The target is a DUF4265 domain-containing protein from an unclassified Streptomyces, and the sequence used here may be just one domain of it. Its binding site is a broad surface of strands and loops, with aromatic and aliphatic side chains set among charged ones.

Target sequence: MIRVEPSALQPTIRLLAGKKTSGEPVFEEVPVEELTPPGEYRLLASPGLVLGVACGDVVRVDSTTGEFDVLLRGGNLCIQLYGPPPVGDSVAQAIESLGGWRDGRASKLTVFTLPAVRGFSEVENVLNSVAEENSGVEWFYGNVYEKDGVTPLNWWK

Starting binder, a helical miniprotein of 67 residues: MTQAEVIAKFGDDFLYSLLKGFFSSDEEDEEELKELEEKYDKEFDKFIEKLSKVKREMKEAFDEALQ

Here is the predicted structure of the unmutated complex.
Amino acid sequence: MIRVEPSALQPTIRLLAGKKTSGEPVFEEVPVEELTPPGEYRLLASPGLVLGVACGDVVRVDSTTGEFDVLLRGGNLCIQLYGPPPVGDSVAQAIESLGGWRDGRASKLTVFTLPAVRGFSEVENVLNSVAEENSGVEWFYGNVYEKDGVTPLNWWK
Amino acid sequence: MTQAEVIAKFGDDFLYSLLKGFFSSDEEDEEELKELEEKYDKEFDKFIEKLSKVKREMKEAFDEALQ
């Protein structure tokens, strides 16, 4: 039996996912590759709650606030699928056939990453179908819209 | 209301449950995931109801932009 050594843990950075009405921040720890100069990172996985970024993006992070700026886009879409694991499991092969992969799997959230060069139509068909077939399921792009939820970021052209 | 605003309305224990084991190097067993799923099922129902409203509003905005 082969097991991964405990030292295989990835470094993470704490990113701001949002602020509560009280002003209290909500953070998500995201695995990264540390870059030069200090304070710059490449995301190694798409986040589950943080918006505006995906696996492969390079960010500059304020370590005190968790706020960040995207310095370079890695070319991937982040897909956040809310629902129990069997739902995410059911579409994983379809996502992989489109060139995507799963970055995270938790009790009510699955995250996929997909190269944007594939376009939006095929992945939307897959995800809209599974959301229509299952009550209590919704999906979002994590990095297509600005925080207002309506203004496209347009990095994919 | 936006997706970020919905997230901000929920308690930390629930939000953490959405991320528990997410990037872990340790293999999560299927039984542990089912236990977390059941523990937060009612809170998730409230969460998903709000997210469904957000999704509909985003779709309406997108459809208008195509006009």

Every structure and outcome here was computed from models of the two proteins together, and none was measured. Each trial changed the binder and compared it with the incumbent, the best design so far. The residues named as contacts are the target's.

The first trial changed alanine 8 to glutamate and phenylalanine 22 to glutamine. The alanine had grazed Lys19 and Lys20, while the ring lay against Gly48, Gly104, Arg105, Ala106, Leu109 and Val111. The variant scored level with the incumbent, which stayed. The glutamate hydrogen-bonded to the backbone of Lys19, and the glutamine kept Gly104 and a backbone bond with Arg105. Polar gains may have offset lost packing.

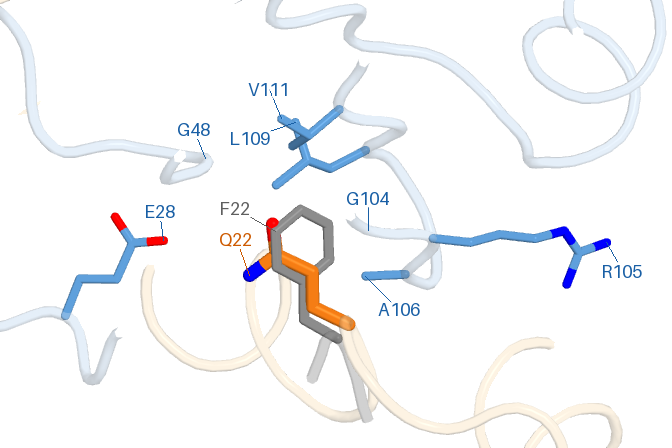
Phenylalanine 22 to glutamine near the target's Gly104, Arg105 and Val111, with the old side chain gray, the new one orange and target residues blue. Throughout, dashed lines are the polar contacts of just the one model drawn; the text counts only contacts that most of the models share.

Next came serine 52 to tyrosine and phenylalanine 62 to isoleucine. The serine had hydrogen-bonded to Glu138, and the phenylalanine only brushed Tyr145. The calculation strongly disfavored the pair and found no reliable pose. A bulky ring may not fit where a small hydroxyl met Glu138, though either mutation could be responsible.

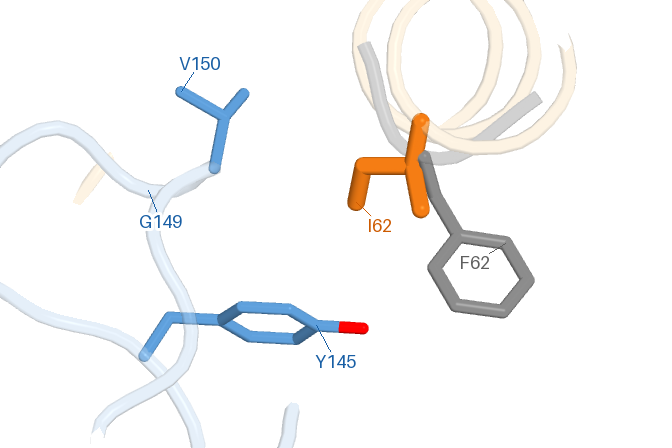
Phenylalanine 62 to isoleucine, with the target's Tyr145, Gly149 and Val150.

Trial 3 paired phenylalanine 10 to tyrosine with phenylalanine 47 to leucine. The former had bonded to Lys20 through its backbone, and the latter rested on Tyr82. The result scored far below the incumbent. Neither new residue held a steady contact, suggesting that leucine fell short of Tyr82 or that the loop around position 10 had moved.

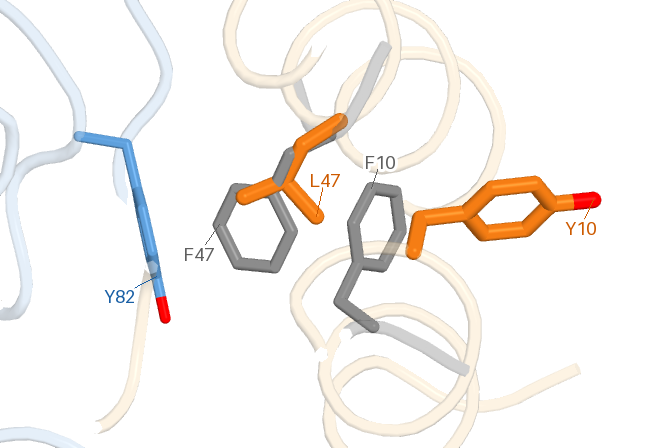
Phenylalanine 10 to tyrosine and phenylalanine 47 to leucine, with the target's Tyr82.

Trial 4 changed glutamine 3 to glutamate and leucine 15 to phenylalanine. The glutamine had touched Leu51 and Phe140 and hydrogen-bonded to Gln80, while the leucine met Val26. This design was much less likely to bind, by the model, and had no dependable placement. A charge beside greasy side chains may have been costly, as may the added bulk near Val26.

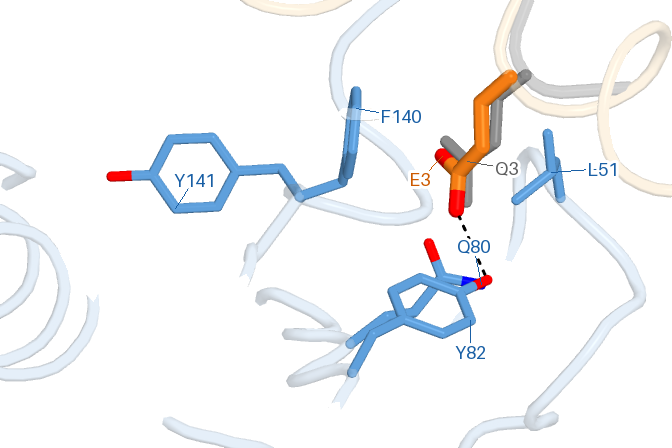
Glutamine 3 to glutamate, with the target's Leu51, Gln80 and Phe140.

Threonine 2 to isoleucine and phenylalanine 47 to tyrosine followed, at positions touching Asp148 and Tyr82 respectively. The variant was predicted to bind far worse. With no trustworthy pose to inspect, one can only suspect that a greasy group suited the aspartate poorly or that the extra hydroxyl disturbed the aromatic packing.

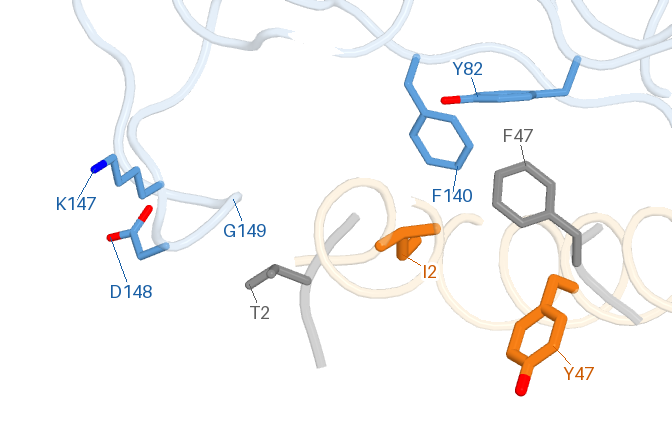
Threonine 2 to isoleucine and phenylalanine 47 to tyrosine, with the target's Tyr82 and Asp148.

Trial 6 made phenylalanine 22 to isoleucine, in the patch around Gly104 and Val111, and phenylalanine 44 to glutamate, against Tyr82, Gly83 and Lys108. It scored far lower, with no convincing complex. Since position 22 had already tolerated glutamine, putting a charge in place of the ring at 44 seemed the likelier cause.

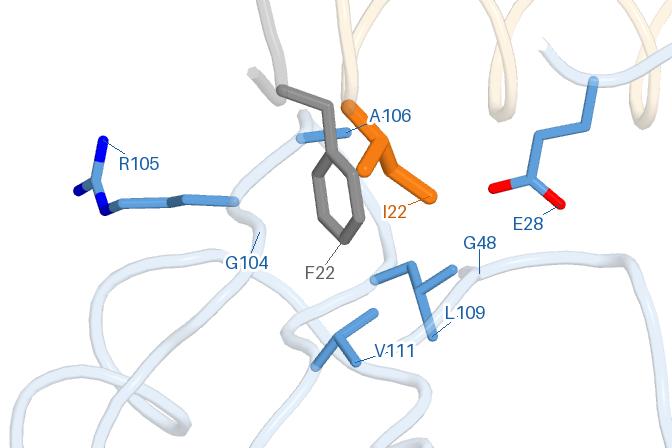
Phenylalanine 22 to isoleucine, with the target's Gly104, Leu109 and Val111.

Phenylalanine 10 to arginine was then combined with serine 17 to threonine. Both original residues had made backbone hydrogen bonds, to Lys20 and Ser107 respectively. The calculation heavily disfavored the variant and could not place it with confidence. Backbone bonds can survive substitution, so the contacts offered no clear explanation.

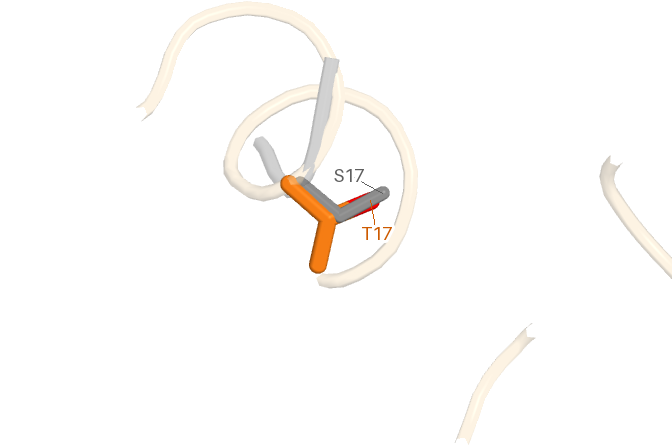
Serine 17 to threonine, with no target residue close enough to be drawn.

In trial 8, leucine 19 to tyrosine replaced a contact with Glu28 and Leu49, and phenylalanine 47 to tryptophan replaced one with Tyr82. Predicted binding was far worse, and no reliable pose emerged. Both side chains grew, so crowding was plausible.

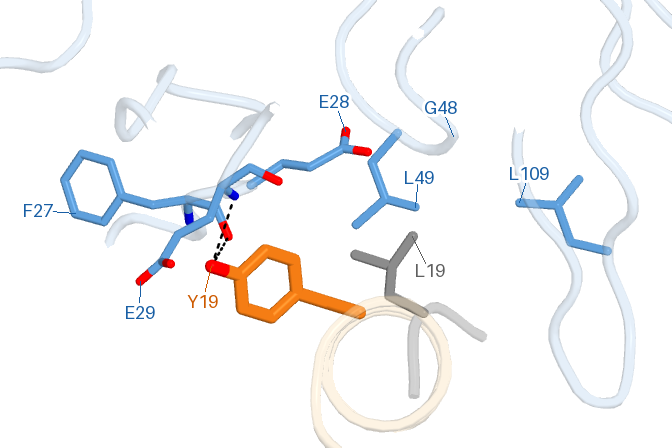
Leucine 19 to tyrosine, with the target's Glu28, Gly48 and Leu49.

Trial 9 tested glutamine 3 to tyrosine, beside Leu51, Gln80 and Phe140, with leucine 18 to methionine, beside Lys108. It scored below the incumbent. Both new residues reached Tyr82, and the tyrosine hydrogen-bonded to it and to Gln80. However, the binder lost Phe10's backbone bond to Lys20 and Glu30's salt bridge to Arg105, so the local gains may have come at the expense of the wider fit.

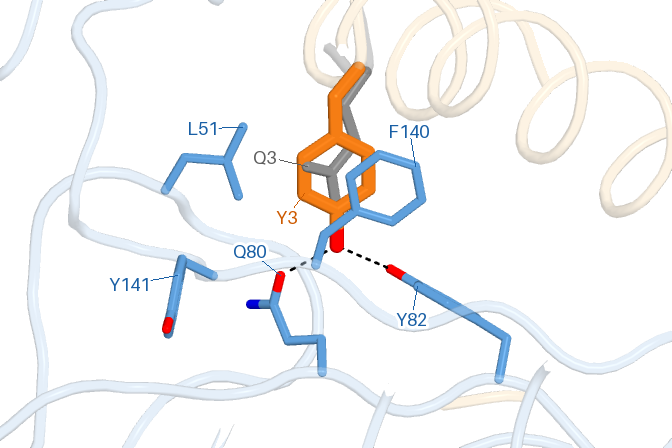
Glutamine 3 to tyrosine, with the target's Leu51, Gln80, Tyr82 and Phe140.

Trial 10 took glutamine 3 to valine, at that same spot, and phenylalanine 23 to tyrosine, where the ring had lain on Pro31 and Ala45. The calculation favored the pair, and it became the incumbent. Valine gave up the Gln80 bond but still met Leu51 and Phe140, which suit a small hydrophobic group. Tyrosine kept the ring's contacts, added Pro6 and Asp103, and hydrogen-bonded to the backbone of Ser46. Either could have supplied the gain.

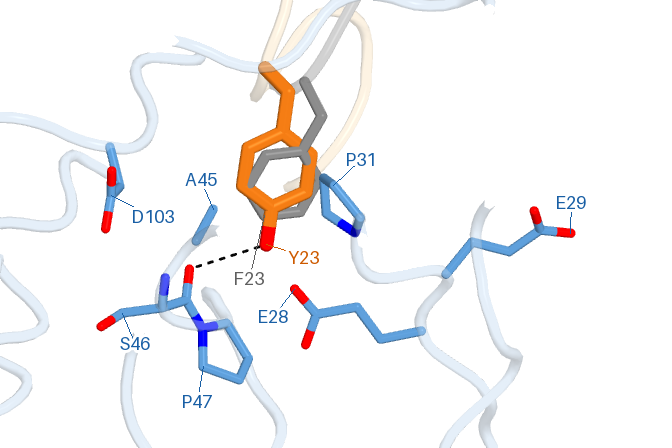
Phenylalanine 23 to tyrosine, with the target's Pro31, Ala45, Ser46 and Asp103.

Alanine 8 to leucine and phenylalanine 22 to tryptophan came next. The alanine had barely reached Lys19 and Lys20, whereas the phenylalanine sat in the patch from Gly104 to Val111. This variant was less likely to bind, by the model. Leucine gained Gly18, Lys19 and Val26, but tryptophan retained only Gly104 and Val111, and the binder's neighboring Tyr23 lost Pro31, Ala45 and its Ser46 bond. The larger ring probably displaced the loop.

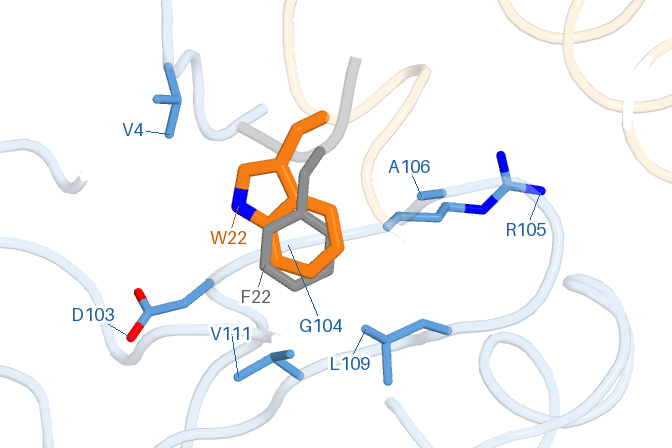
Phenylalanine 22 to tryptophan, with the target's Gly104, Arg105 and Val111.

Trial 12 introduced leucine 15 to serine and glutamate 37 to lysine, at positions that had touched Val26 and Lys108 respectively. The design scored far below the incumbent and lacked a credible pose. Serine offers little hydrophobic surface, and the new lysine may have repelled the target's.

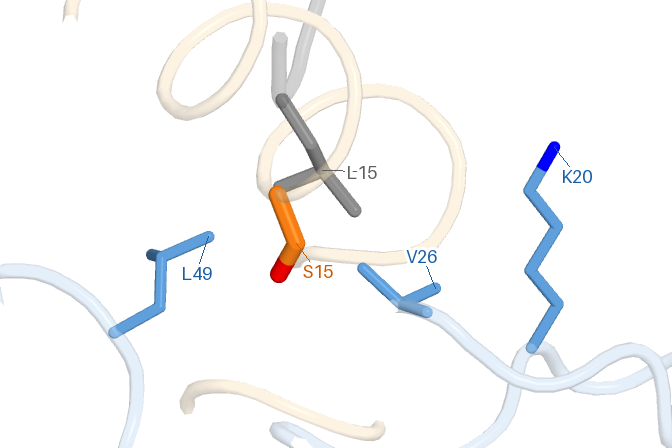
Leucine 15 to serine, with the target's Lys20, Val26 and Leu49.

Glycine 11 to serine, at the edge of Lys20, was tried with leucine 18 to tyrosine, against Lys108. The pair was predicted to bind much worse. Serine held no steady contact, while tyrosine bonded to the backbone of Gly48 and pressed against Leu49, Ala106 and Leu109. The pose shifted, and the binder's Ile7 and Phe10 lost their partners, suggesting that the ring found room by moving the binder.

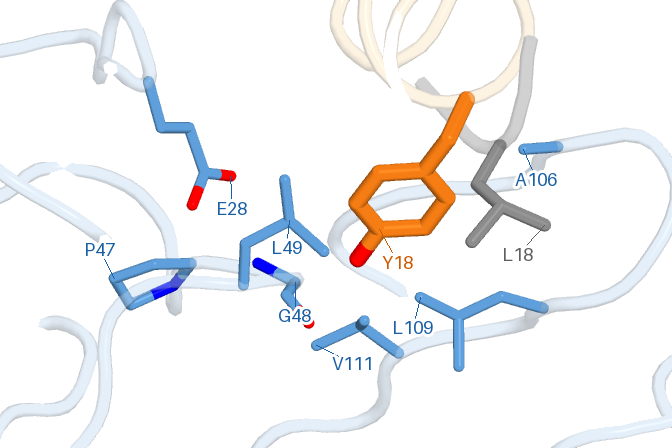
Leucine 18 to tyrosine, with the target's Gly48, Leu49, Ala106 and Leu109.

Trial 14 changed leucine 33 to lysine and methionine 58 to glutamine. The leucine had touched Ala106 and Ser107, and the methionine Phe140, Tyr145 and Gly149. The variant scored above the incumbent and replaced it. Lysine hydrogen-bonded to the backbone of Arg105, and glutamine to that of Gly149, while both kept some packing. Long polar side chains probably suited these spots because the target's backbone was available for bonding.

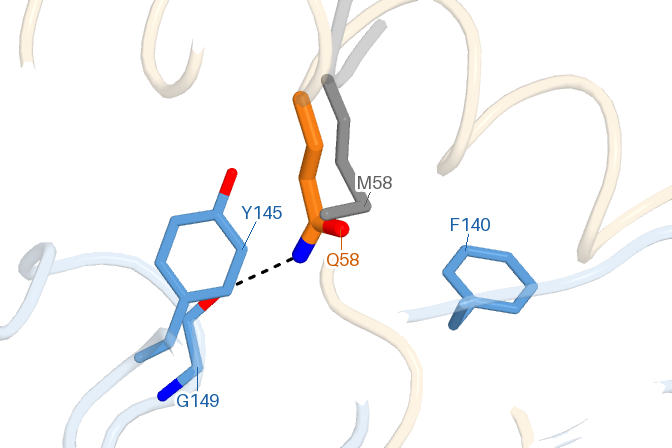
Methionine 58 to glutamine, with the target's Phe140, Tyr145 and Gly149.

Leucine 15 to isoleucine, beside Val26, then accompanied lysine 55 to arginine, which replaced a residue lying along Glu138, Trp139 and Phe140. Predicted binding was essentially unchanged, so the incumbent stood. Isoleucine touched the target only lightly, though the binder's Tyr16 gained a bond to the backbone of Phe27. Arginine preserved lysine's bond to the Trp139 backbone but lost Glu138. These small changes may have cancelled.

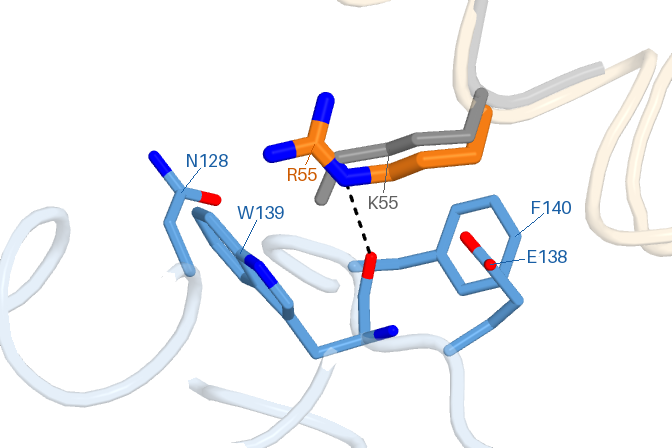
Lysine 55 to arginine, with the target's Glu138, Trp139 and Phe140.

Trial 16 made phenylalanine 44 to lysine and phenylalanine 47 to alanine. Both rings had rested on Tyr82, and the first also on Gly83 and Lys108. The calculation strongly disfavored the design and gave no firm pose. Stripping the aromatic cover from Tyr82 was a likely reason, perhaps compounded by a positive charge near Lys108.

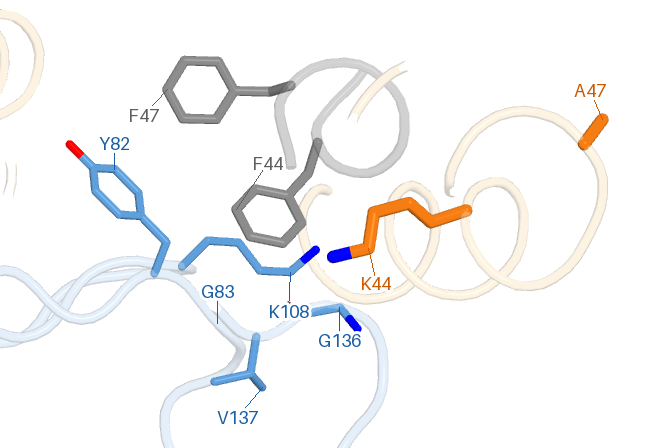
Phenylalanine 44 to lysine and phenylalanine 47 to alanine, laid onto the earlier design's pose, with the target's Tyr82, Gly83 and Lys108.

Alanine 8 to glutamate returned alongside leucine 36 to glutamate. The old residues had only skimmed the target, the first from Lys19 to Thr21 and the second at Ser107. The variant scored below the incumbent. Position 8 again bonded to the Lys19 backbone and position 36 remained marginal, but the binder's Ser17 lost its bond to Ser107. Whether that loss accounted for the decline was unclear.

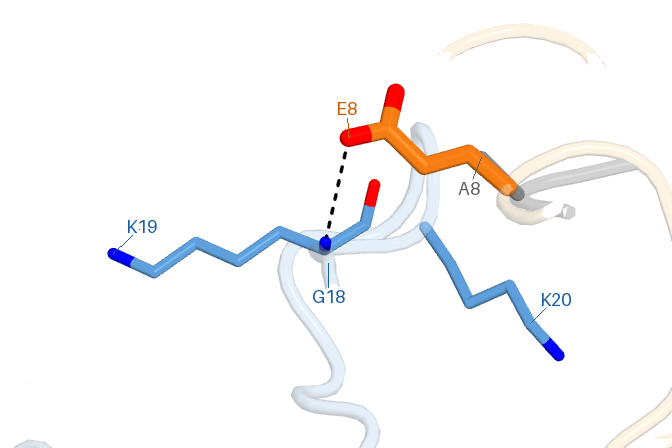
Alanine 8 to glutamate, with the target's Gly18, Lys19 and Lys20.

Trial 18 combined tyrosine 23 to phenylalanine with serine 24 to threonine. The tyrosine had touched Pro31, Ala45 and Asp103 and bonded to Ser46, while the serine had no steady partner. By the model, the result was far less likely to bind. Phenylalanine kept Pro31 and Ala45 and reached Arg3, but lost Asp103 and the hydrogen bond. Threonine just grazed Arg105. This pointed to the hydroxyl's value, although threonine may also have strained the loop.

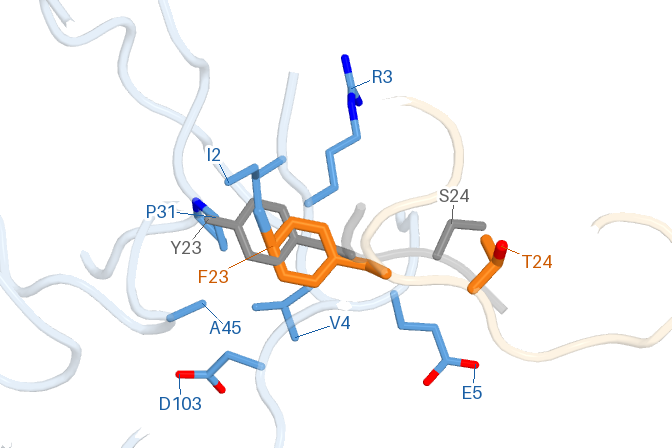
Tyrosine 23 to phenylalanine and serine 24 to threonine, with the target's Arg3, Pro31, Ala45 and Asp103.

Trial 19 paired leucine 15 to isoleucine, next to Val26, with phenylalanine 22 to leucine, in the patch spanning Gly48 and Gly104 to Val111. It was predicted to bind better and became the incumbent. The new leucine touched less of the target but kept Gly104, Arg105, Ala106, Val111 and the backbone bond with Arg105. Isoleucine brushed Val26 and Leu49, and the binder's Tyr16 again bonded to Phe27. A smaller side chain at 22 may have seated the loop more comfortably, though neither mutation was tested alone.

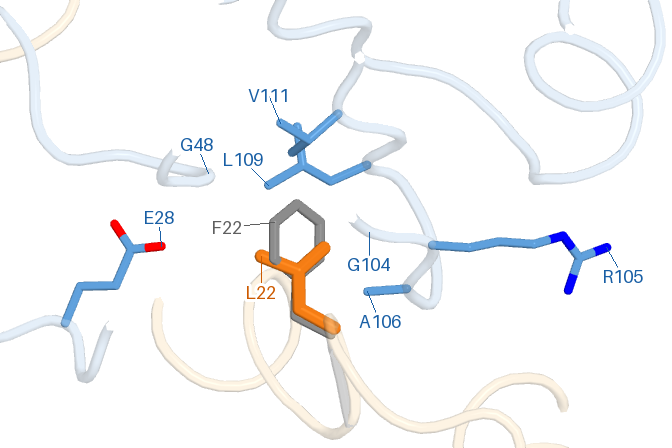
Phenylalanine 22 to leucine, with the target's Gly104, Arg105, Ala106 and Val111.

That design was the best overall, scoring far above the start with a confidently modeled interface. It carried Val3, Ile15, Leu22, Tyr23, Lys33 and Gln58.

Final binder sequence: MTVAEVIAKFGDDFIYSLLKGLYSSDEEDEEEKKELEEKYDKEFDKFIEKLSKVKREQKEAFDEALQ

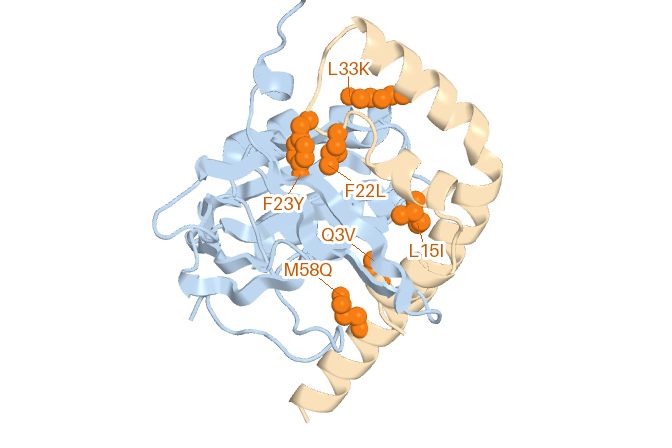
The whole final complex, with the target pale blue, the binder pale orange and side chains that differ from the start as orange spheres.

Because mutations came in pairs, the lessons for single positions are inferences. The predictions favor keeping the binder's Phe44 and Phe47 against the target's Tyr82, along with its Phe10, since every variant that replaced one of these fared far worse. They favor modest aliphatic side chains at binder positions 3, 15, 18, 19 and 22, and a tyrosine at 23 to combine packing with a bond to the target's Ser46. Lysine at 33 and glutamine at 58 were favored where the target's backbone offered hydrogen bonds.

The best model also retained the binder's Ser52 and Lys55 by the target's Glu138, and salt bridges from its Asp12, Glu30 and Asp41 to the target's Lys20, Arg105 and Lys108. The predictions argue against larger rings at binder positions 18, 19, 22 and 52, a charge at 3 or 44, and lysine facing the target's Lys108. They also argue against gaining local contacts when the rest of the interface has to move to allow them.